Target, a PASTA domain-containing protein from Acidimicrobiales: MEGLREADAVAALTDIDLEVNVRAESLPAFSPNDGRVISQSPTPDSEVDLGTRVTIVIGRAEDPNG
Starting design, an antibody Fv given as VH then VL, each chain numbered sequentially: VH: QVQLQQSGPGLVKPSQTLSLTCGISGDSISSDNVSWNWLRQSPSRGLEWLGRTFVGIDVGNDYAVSMKSRITINPDTSRNQFSLQLNSVTPEDTAVYYCARRSISLSEEDPGGLGVWGRGTLVTVSS VL: QSVLTQPPSASGTPGQRVTISCSGSSSNIGIGDVNWYQQVPGKPPKLLIYYDDERPSGVSDRFSGSKSGTSASLAISGLQSEDEADYYCEAWDYKRSQLVFGGGTKLTVL

Folding the sequences together gives this model.
């Protein structure tokens, strides 16, 4: 799911019956990763059972005006 | 195995600039999804975050509100190190200064948070 | 006055379970994740818990974290004498655009 916007990643994971846990990390102002998935667990290449919890980390860019 | 080596003077006179350097081994300062941080600790103020720099895909600096007017953090990619400069110091700036690496990974081998710290440098600001 | 509030001290006896609280606000713990650090005198802090409840490799499963609303808790089960240390909570504060810490809790093992 890396690089997807949060809503798209959650929808894609939910559509295949996975549970989604969302975490966030602060990024610099103007980050190209604002609102996007920057890490996930299990990794994207993993084979997982239905109902498995996938944790995604969403970037949150800081406000350039403070 | 990532390690951080701090260097710099332990004594600085009031009104001067405090300068410290943090060398990085076992990782690149340009690593994606990693920030390079400075912190300090004193009995009166406890642990304080001073600021961070990102060098990889994300680029930028953030500084603590109380430090913004006096602080600069500079990465040096050619030397794989980053520095702290704190201008116009007073005795209130006396503390142990730490550099630290923050990952935004979910792996237990490269955990999120401040997972790697330098050993600390006591800096005394005194006449 | 630290942005995150911790009790200044905690105590327990060997084998018991101890919890350390961390109280924040809607601009930090309420919308973000909490990390916890252990500090033994003379050494830098050591990461114990990240993303509220995850443990780095090499950290005992006797340590666990939890979060509810704007508060977080670190639990230490099977208390041992080497757990005697200072413990700090940490979160990013989105109003201040900075990391903020608790004032620390000195844990004594009786």
């Amino acid at each position: 799911m890396e690089g997807l916007r949060e809503a798209d990643a959650v929808a894609a994971l939910t559509d295949i019956d996975l549970e989604v846990n969302v975490r966030a990390e602060s990024l610099p102002a103007f980050s190209p990763n604002d609102g996007r998935v920057i890490s996930q667990s299990p990794t994207p290449d993993s084979e997982v059972d239905l109902g498995t919890r996938v944790t995604i980390v969403i970037g949150r860019a800081e406000d350039p005006n403070g | 195995q990532v390690q951080l080596q701090q260097s710099g003077p332990g004594l600085v006179k009031p009104s001067q600039t405090l300068s410290l350097t943090c060398g990085i081994s076992g990782d690149s300062i340009s690593s994606d999804n990693v920030s390079w941080n400075w912190l300090r600790q004193s009995p009166s103020r406890g642990l304080e975050w001073l600021g961070r720099t990102f060098v990889g895909i994300d680029v930028g600096n953030d500084y603590a509100v109380s430090m913004k007017s006096r602080i600069t953090i500079n990465p040096d990619t050619s030397r794989n190190q980053f520095s702290l400069q704190l201008n116009s110091v007073t005795p209130e700036d006396t503390a142990v200064y730490y550099c630290a690496r923050r990952s935004i990974s979910l792996s237990e081998e490269d955990p999120g948070g401040l997972g790697v710290w330098g050993r600390g440098t006591l800096v005394t600001v005194s006449s | 006055q630290s942005v995150l509030t911790q009790p200044p001290s905690a105590s327990g006896t060997p084998g018991q379970r101890v919890t350390i609280s961390c109280s924040g606000s809607s601009s930090n713990i309420g919308i973000g994740d909490v990390n916890w650090y252990q500090q033994v005198p003379g050494k830098p802090p050591k990461l114990l818990i990240y993303y509220d409840d995850e443990r780095p490799s090499g950290v005992s499963d006797r340590f666990s974290g939890s979060k509810s609303g704007t508060s977080a808790s670190l639990a230490i089960s099977g208390l041992q004498s080497e757990d005697e240390a200072d413990y700090y909570c940490e979160a990013w504060d989105y109003k201040r655009s900075q990391l903020v810490f608790g004032g620390g809790t000195k844990l004594t093992v009786l």

The complexes are modelled, and every binding outcome below is a prediction computed from those models, not a measurement.

## Trial 1: D to Y at VH position 58

When D to Y at position 58 of VH is introduced, the complex with the target is predicted to be weaker. The template, here the starting design, stays as it was. D58 sits in CDR-H2, where it packs against the target's L27 and P28 and hydrogen-bonds to the target's S31. With Y58 the model settles on no reliable placement, so no new contacts can be read. Y is much larger than D, and the likely problem is that this spot has little room for the extra bulk.

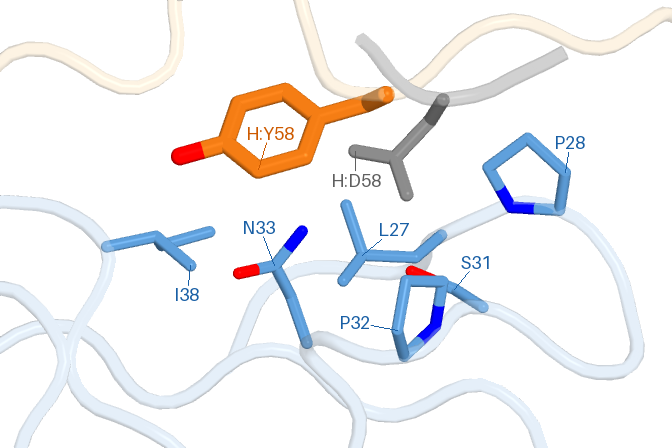
VH D58Y in close-up, with the old side chain gray, the new one orange and target residues, including L27, P28 and S31, blue. Throughout, dashed lines are the polar contacts of just the one model drawn; some don't hold up in repeat predictions, and the text doesn't count them.

## Trial 2: R to Y at VH position 102

Engagement of the target by the R to Y variant at position 102 of VH is predicted to wane, and the template is kept. R102, in CDR-H3, forms a salt bridge with the target's E25. Y102 has no dependable modelled position. Y carries no positive charge, so it cannot replace that salt bridge, which probably accounts for at least part of the loss.

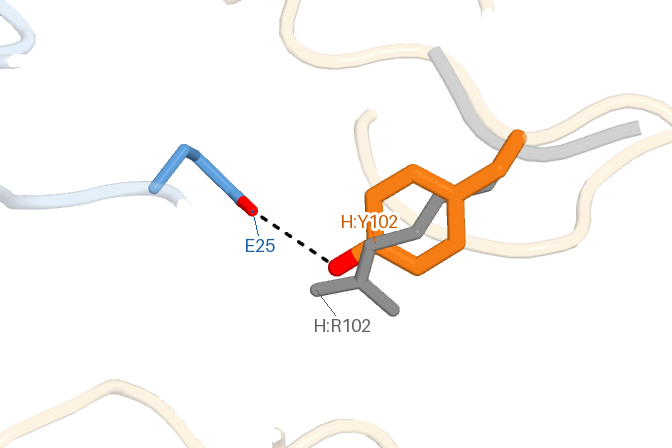
VH R102Y beside target residue E25.

## Trial 3: S to F at VL position 97

For this binder, S to F at position 97 of VL is predicted to hinder binding, so the template does not change. S97 lies in CDR-L3 and hydrogen-bonds to the target's E62. The model gives F97 no trustworthy placement. The side chain of F is large and nonpolar and cannot hydrogen-bond, which suggests a poor match for a charged residue like E62.

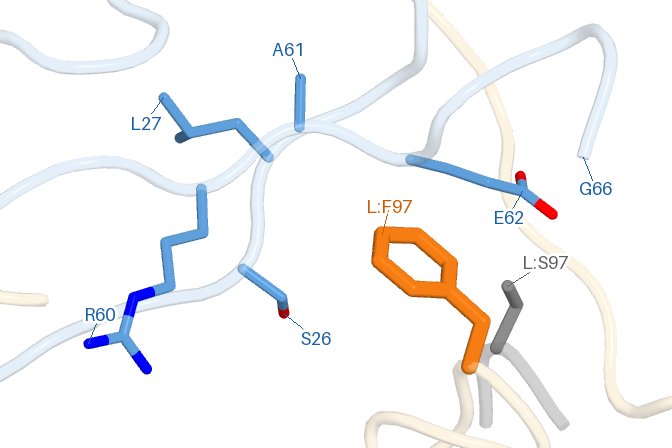
VL S97F with nearby target residues, among them S26, R60 and E62.

## Trial 4: G to T at VH position 60

For the binder in complex with the target, the G to T variant at position 60 of VH is predicted to be a strongly affinity-reducing change. The template stays. G60 is in CDR-H2 and only grazes the target's P28, so there is little contact to lose. T60 cannot be placed with confidence. G has no side chain beyond a hydrogen, and one inference is that the added size is not tolerated here.

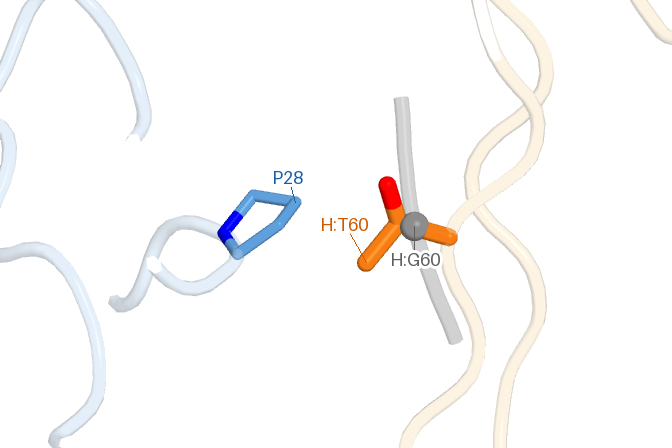
VH G60T beside target residue P28.

## Trial 5: D to N at VH position 58

When D to N at position 58 of VH is introduced, the complex with the target is predicted to be tighter, and this variant becomes the new template. N58 still packs against the target's L27 and hydrogen-bonds to its S31. It gives up P28 but adds a hydrogen bond to the target's N33. Nearby, VH I57 now packs against the target's P32.

There is a cost in the light chain: D33 of VL no longer packs on the target's R23 or hydrogen-bonds to the backbone of A24. N is close to D in size but uncharged, and the likely benefit is a better match to the polar, uncharged S31 and N33. Y, tried earlier at this position, is far bulkier.

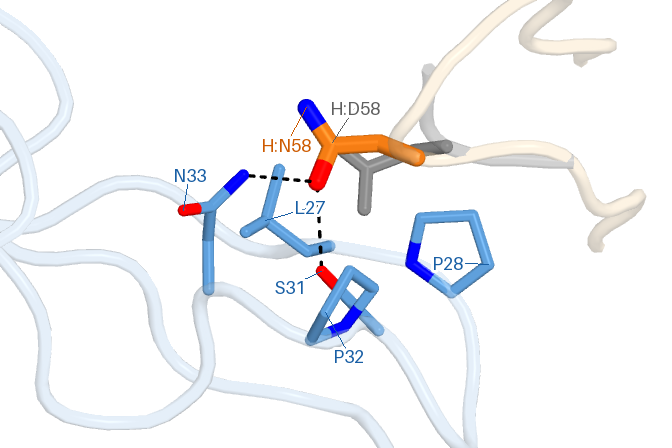
VH D58N with target residues L27, P28, S31, P32 and N33.

## Trial 6: R to K at VH position 102

Engagement of the target by the R to K variant at position 102 of VH is predicted to persist essentially unchanged, so the template is retained. Like R102, K102 forms a salt bridge with the target's E25. Both side chains are positively charged, and that shared charge seems to be what counts here. Y, which lacks it, is predicted to do worse.

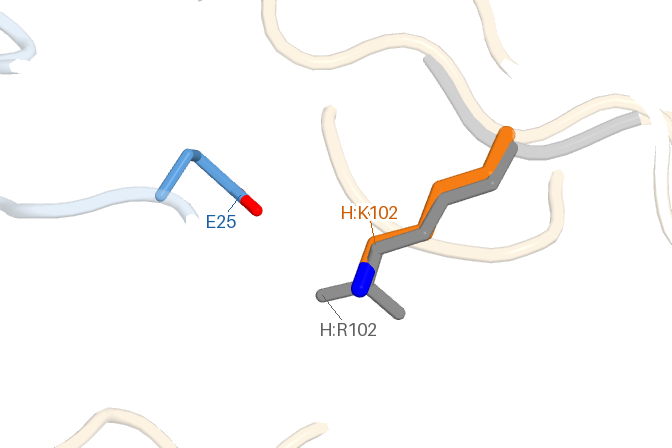
VH R102K beside target residue E25.

## Trial 7: V to I at VH position 59

For this binder, V to I at position 59 of VH is predicted to be close to binding-neutral, and the template stays the same. V59 is in CDR-H2, and it makes only a marginal contact with the target's P28. I59 does the same. The two side chains are both nonpolar and differ little in size, so a small effect is unsurprising.

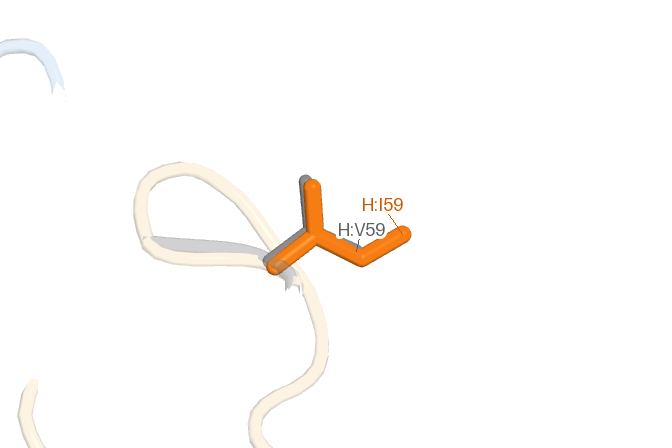
VH V59I, with no target residue close enough to be drawn.

## Trial 8: I to E at VH position 104

For the binder in complex with the target, the I to E variant at position 104 of VH is predicted to be a severely affinity-reducing change. The template is kept. I104, in CDR-H3, packs against the target's E25 and I38. E104 has no reliable modelled position. A plausible reason is charge: the edit swaps a nonpolar side chain for a negative one next to the negative E25.

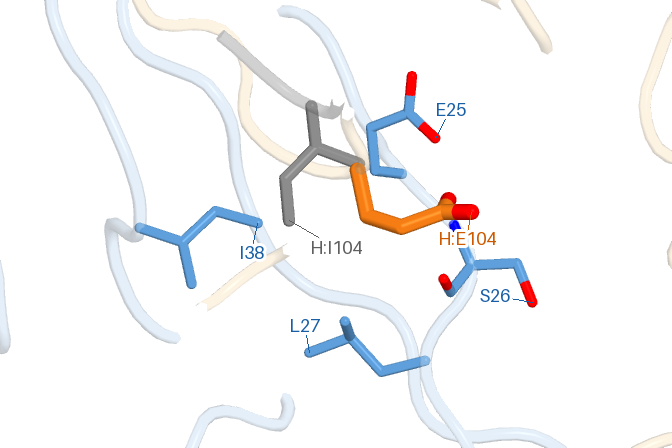
VH I104E laid onto the earlier design's pose, with target residues E25, S26, L27 and I38.

## Trial 9: R to D at VH position 102

When R to D at position 102 of VH is introduced, the complex with the target is predicted to be weaker, and the template remains. The salt bridge between R102 and the target's E25 disappears, and D102 makes no lasting contact with the target. D and E25 are both negative, so repulsion probably replaces attraction. Across the three edits tried here, only the one that keeps a positive charge holds its ground.

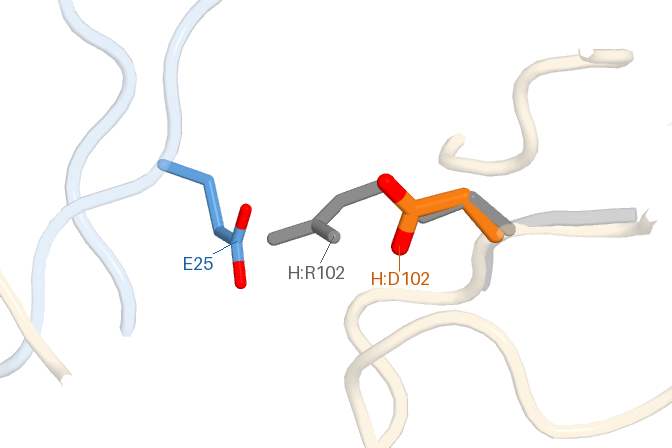
VH R102D beside target residue E25.

## Trial 10: W to D at VL position 92

Engagement of the target by the W to D variant at position 92 of VL is predicted to wane sharply. The template does not change. W92, in CDR-L3, packs against the target's S26 and E62 and hydrogen-bonds to both. D92 cannot be placed with confidence. The edit removes a large aromatic surface and puts a negative charge near the negative E62; either could contribute to the loss.

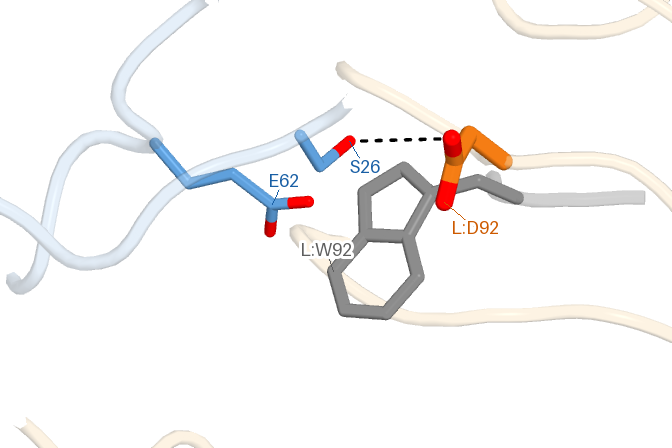
VL W92D with target residues S26 and E62.

## Trial 11: F to N at VH position 54

For this binder, F to N at position 54 of VH is predicted to hinder binding badly, and the template stays. F54 is in CDR-H2 and packs against the target's L27 and P28. N54 has no dependable placement in the model. L27 and P28 are nonpolar, so a small polar side chain is probably a poor substitute for the broad, greasy ring of F.

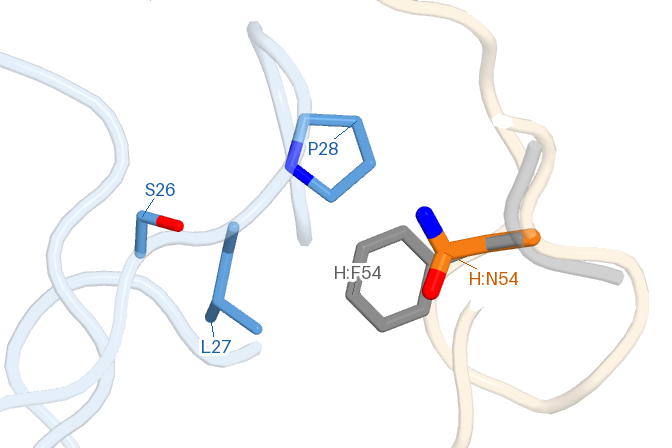
VH F54N with target residues S26, L27 and P28.

## Trial 12: G to S at VH position 60

For the binder in complex with the target, the G to S variant at position 60 of VH is predicted to be a strongly affinity-reducing change, so the template is retained. As with T, the model finds no trustworthy position for S60, and the only contact at stake is the slight touch on the target's P28. S is smaller than T, which suggests that even a modest side chain is too much here.

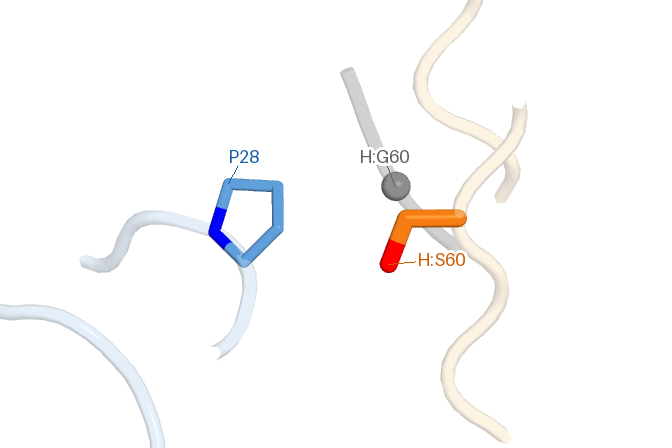
VH G60S beside target residue P28.

## Trial 13: I to D at VH position 104

When I to D at position 104 of VH is introduced, the complex with the target is predicted to be weaker, and the template is kept. D104 still packs against the target's E25 and I38, so the local contacts look intact.

The differences lie in VL. Y51 loses its hydrogen bond to E25 and its packing there, and W92 loses its hydrogen bond to S26. D33 regains its packing on R23 and its hydrogen bond to the backbone of A24. As with E at this position, a negative charge beside E25 is the likely trouble.

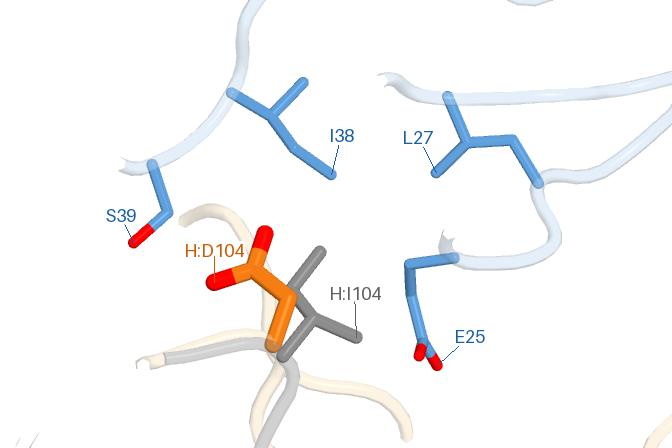
VH I104D with target residues E25, L27, I38 and S39.

## Trial 14: N to H at VH position 33

Engagement of the target by the N to H variant at position 33 of VH is predicted to persist nearly unchanged. The template stays as it was. In the template, N33 of CDR-H1 hydrogen-bonds to the backbone of the target's I38. H33 keeps that bond and also packs against I38. Both side chains are polar and can hydrogen-bond, which fits the similar result; the extra packing brings no clear predicted gain.

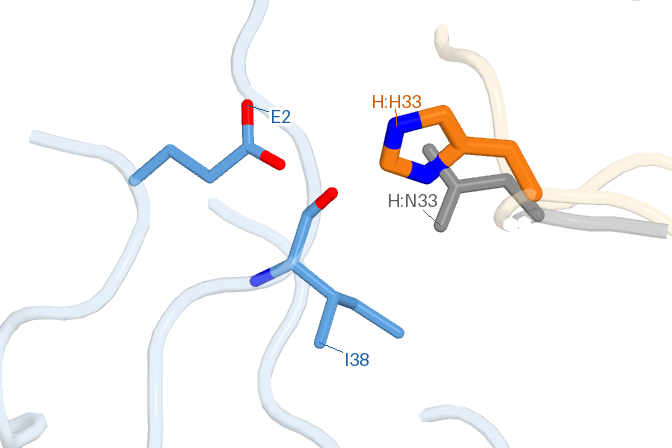
VH N33H with target residues E2 and I38.

## Trial 15: G to P at VH position 112

For this binder, G to P at position 112 of VH is predicted to help binding, and the variant becomes the new template, now carrying N58 and P112 in VH. G112 is in CDR-H3 and has no lasting contact with the target. P112 does no more than brush E25. The contacts do not explain the improvement.

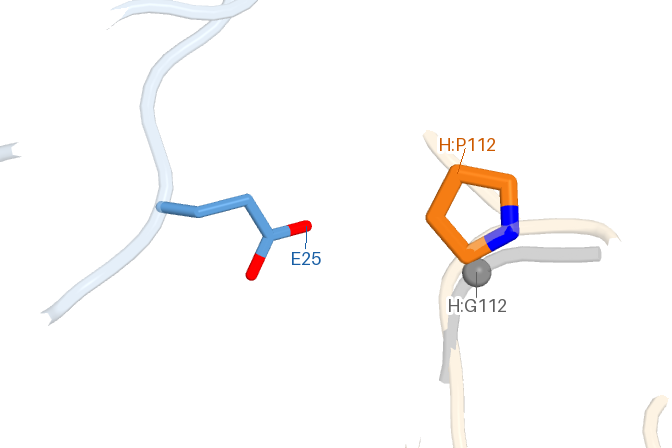
VH G112P beside target residue E25.

## Trial 16: G to D at VL position 32

For the binder in complex with the target, the G to D variant at position 32 of VL is predicted to be a roughly affinity-neutral change, so the template remains. G32, in CDR-L1, has no lasting contact with the target, and D32 only skims A24. Elsewhere in VL, Y94 gains packing on E62 while I31 loses the hydrogen bond from its backbone to R60. These small shifts may simply offset each other.

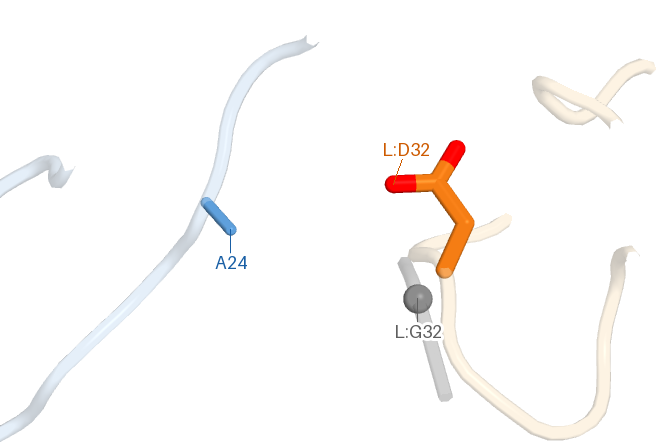
VL G32D beside target residue A24.

## Trial 17: D to N at VL position 33

When D to N at position 33 of VL is introduced, the complex with the target is predicted to be tighter, and this variant becomes the new template. D33, in CDR-L1, forms a salt bridge with the target's R23. N33 replaces it with a hydrogen bond to R23 and adds another to the backbone of A24.

Two other VL contacts go: the backbone hydrogen bond from I31 to R60 and the salt bridge from D53 to R23. The gain despite lost charge pairing is not fully explained. One possibility is that R23, already facing the acidic D52, has little need of another negative partner.

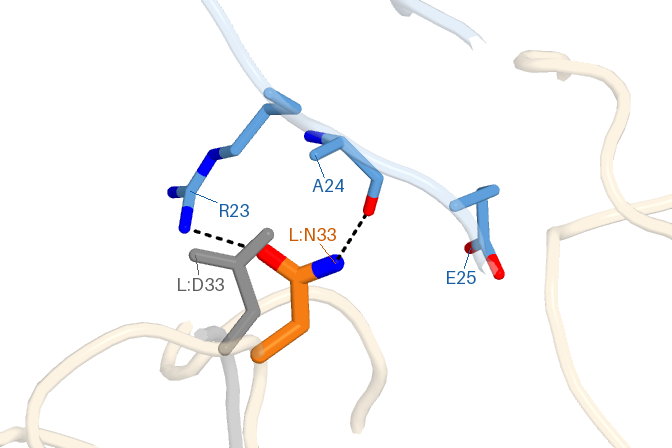
VL D33N with target residues R23, A24 and E25.

## Trial 18: G to N at VH position 60

Engagement of the target by the G to N variant at position 60 of VH is predicted to wane drastically, and the template is kept. N60, like T60 and S60, has no reliable modelled placement near the target's P28. All three side chains are larger than that of G, so size remains the simplest inference.

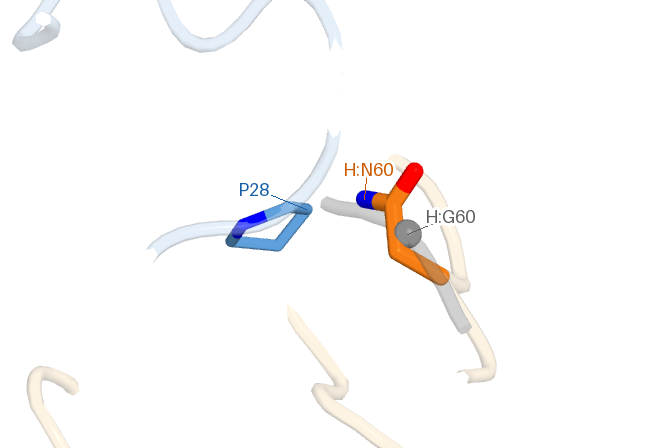
VH G60N beside target residue P28.

## The final design and what the target favors

The best design overall carries three edits: D to N at position 58 and G to P at position 112 in VH, and D to N at position 33 in VL. It is predicted to bind far better than the starting design, though its modelled interface is only moderately confident.

Final design, VH then VL: VH: QVQLQQSGPGLVKPSQTLSLTCGISGDSISSDNVSWNWLRQSPSRGLEWLGRTFVGINVGNDYAVSMKSRITINPDTSRNQFSLQLNSVTPEDTAVYYCARRSISLSEEDPPGLGVWGRGTLVTVSS VL: QSVLTQPPSASGTPGQRVTISCSGSSSNIGIGNVNWYQQVPGKPPKLLIYYDDERPSGVSDRFSGSKSGTSASLAISGLQSEDEADYYCEAWDYKRSQLVFGGGTKLTVL

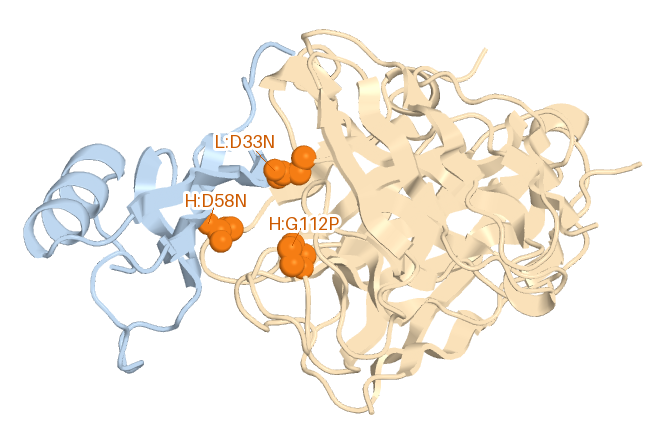
The whole final complex, with the target pale blue, the binder pale orange and the side chains that differ from the start shown as orange spheres.

The predictions favor a binder that matches each patch of this target in character. Against the nonpolar L27 and P28, VH position 54 favors a large aromatic such as F, and a small polar N fares far worse. Beside them, VH 58 faces S31 and N33 and does best with a compact, neutral, polar N; D is weaker, and bulky Y weaker still than D. VH 60 should stay G, since T, S and N are all predicted to be very damaging.

Around the target's E25, charge is the guide. VH 102 needs a positive side chain, R or K, while VH 104 favors nonpolar I and should not be made acidic. In the light chain, W at 92 and S at 97 serve E62 well; D at the first and F at the second are both predicted to hurt.

At R23 and A24, N at VL 33 is favored over D, with the acidic D52 still pairing with R23. VH 33 accepts N or H, VH 59 accepts V or I, and VL 32 accepts G or D, all with little predicted change. P at VH 112 is favored for reasons the contacts leave open. VH R52 and L106 and VL Y51 also make substantial modelled contacts, but no edit tests them, so their importance remains an inference.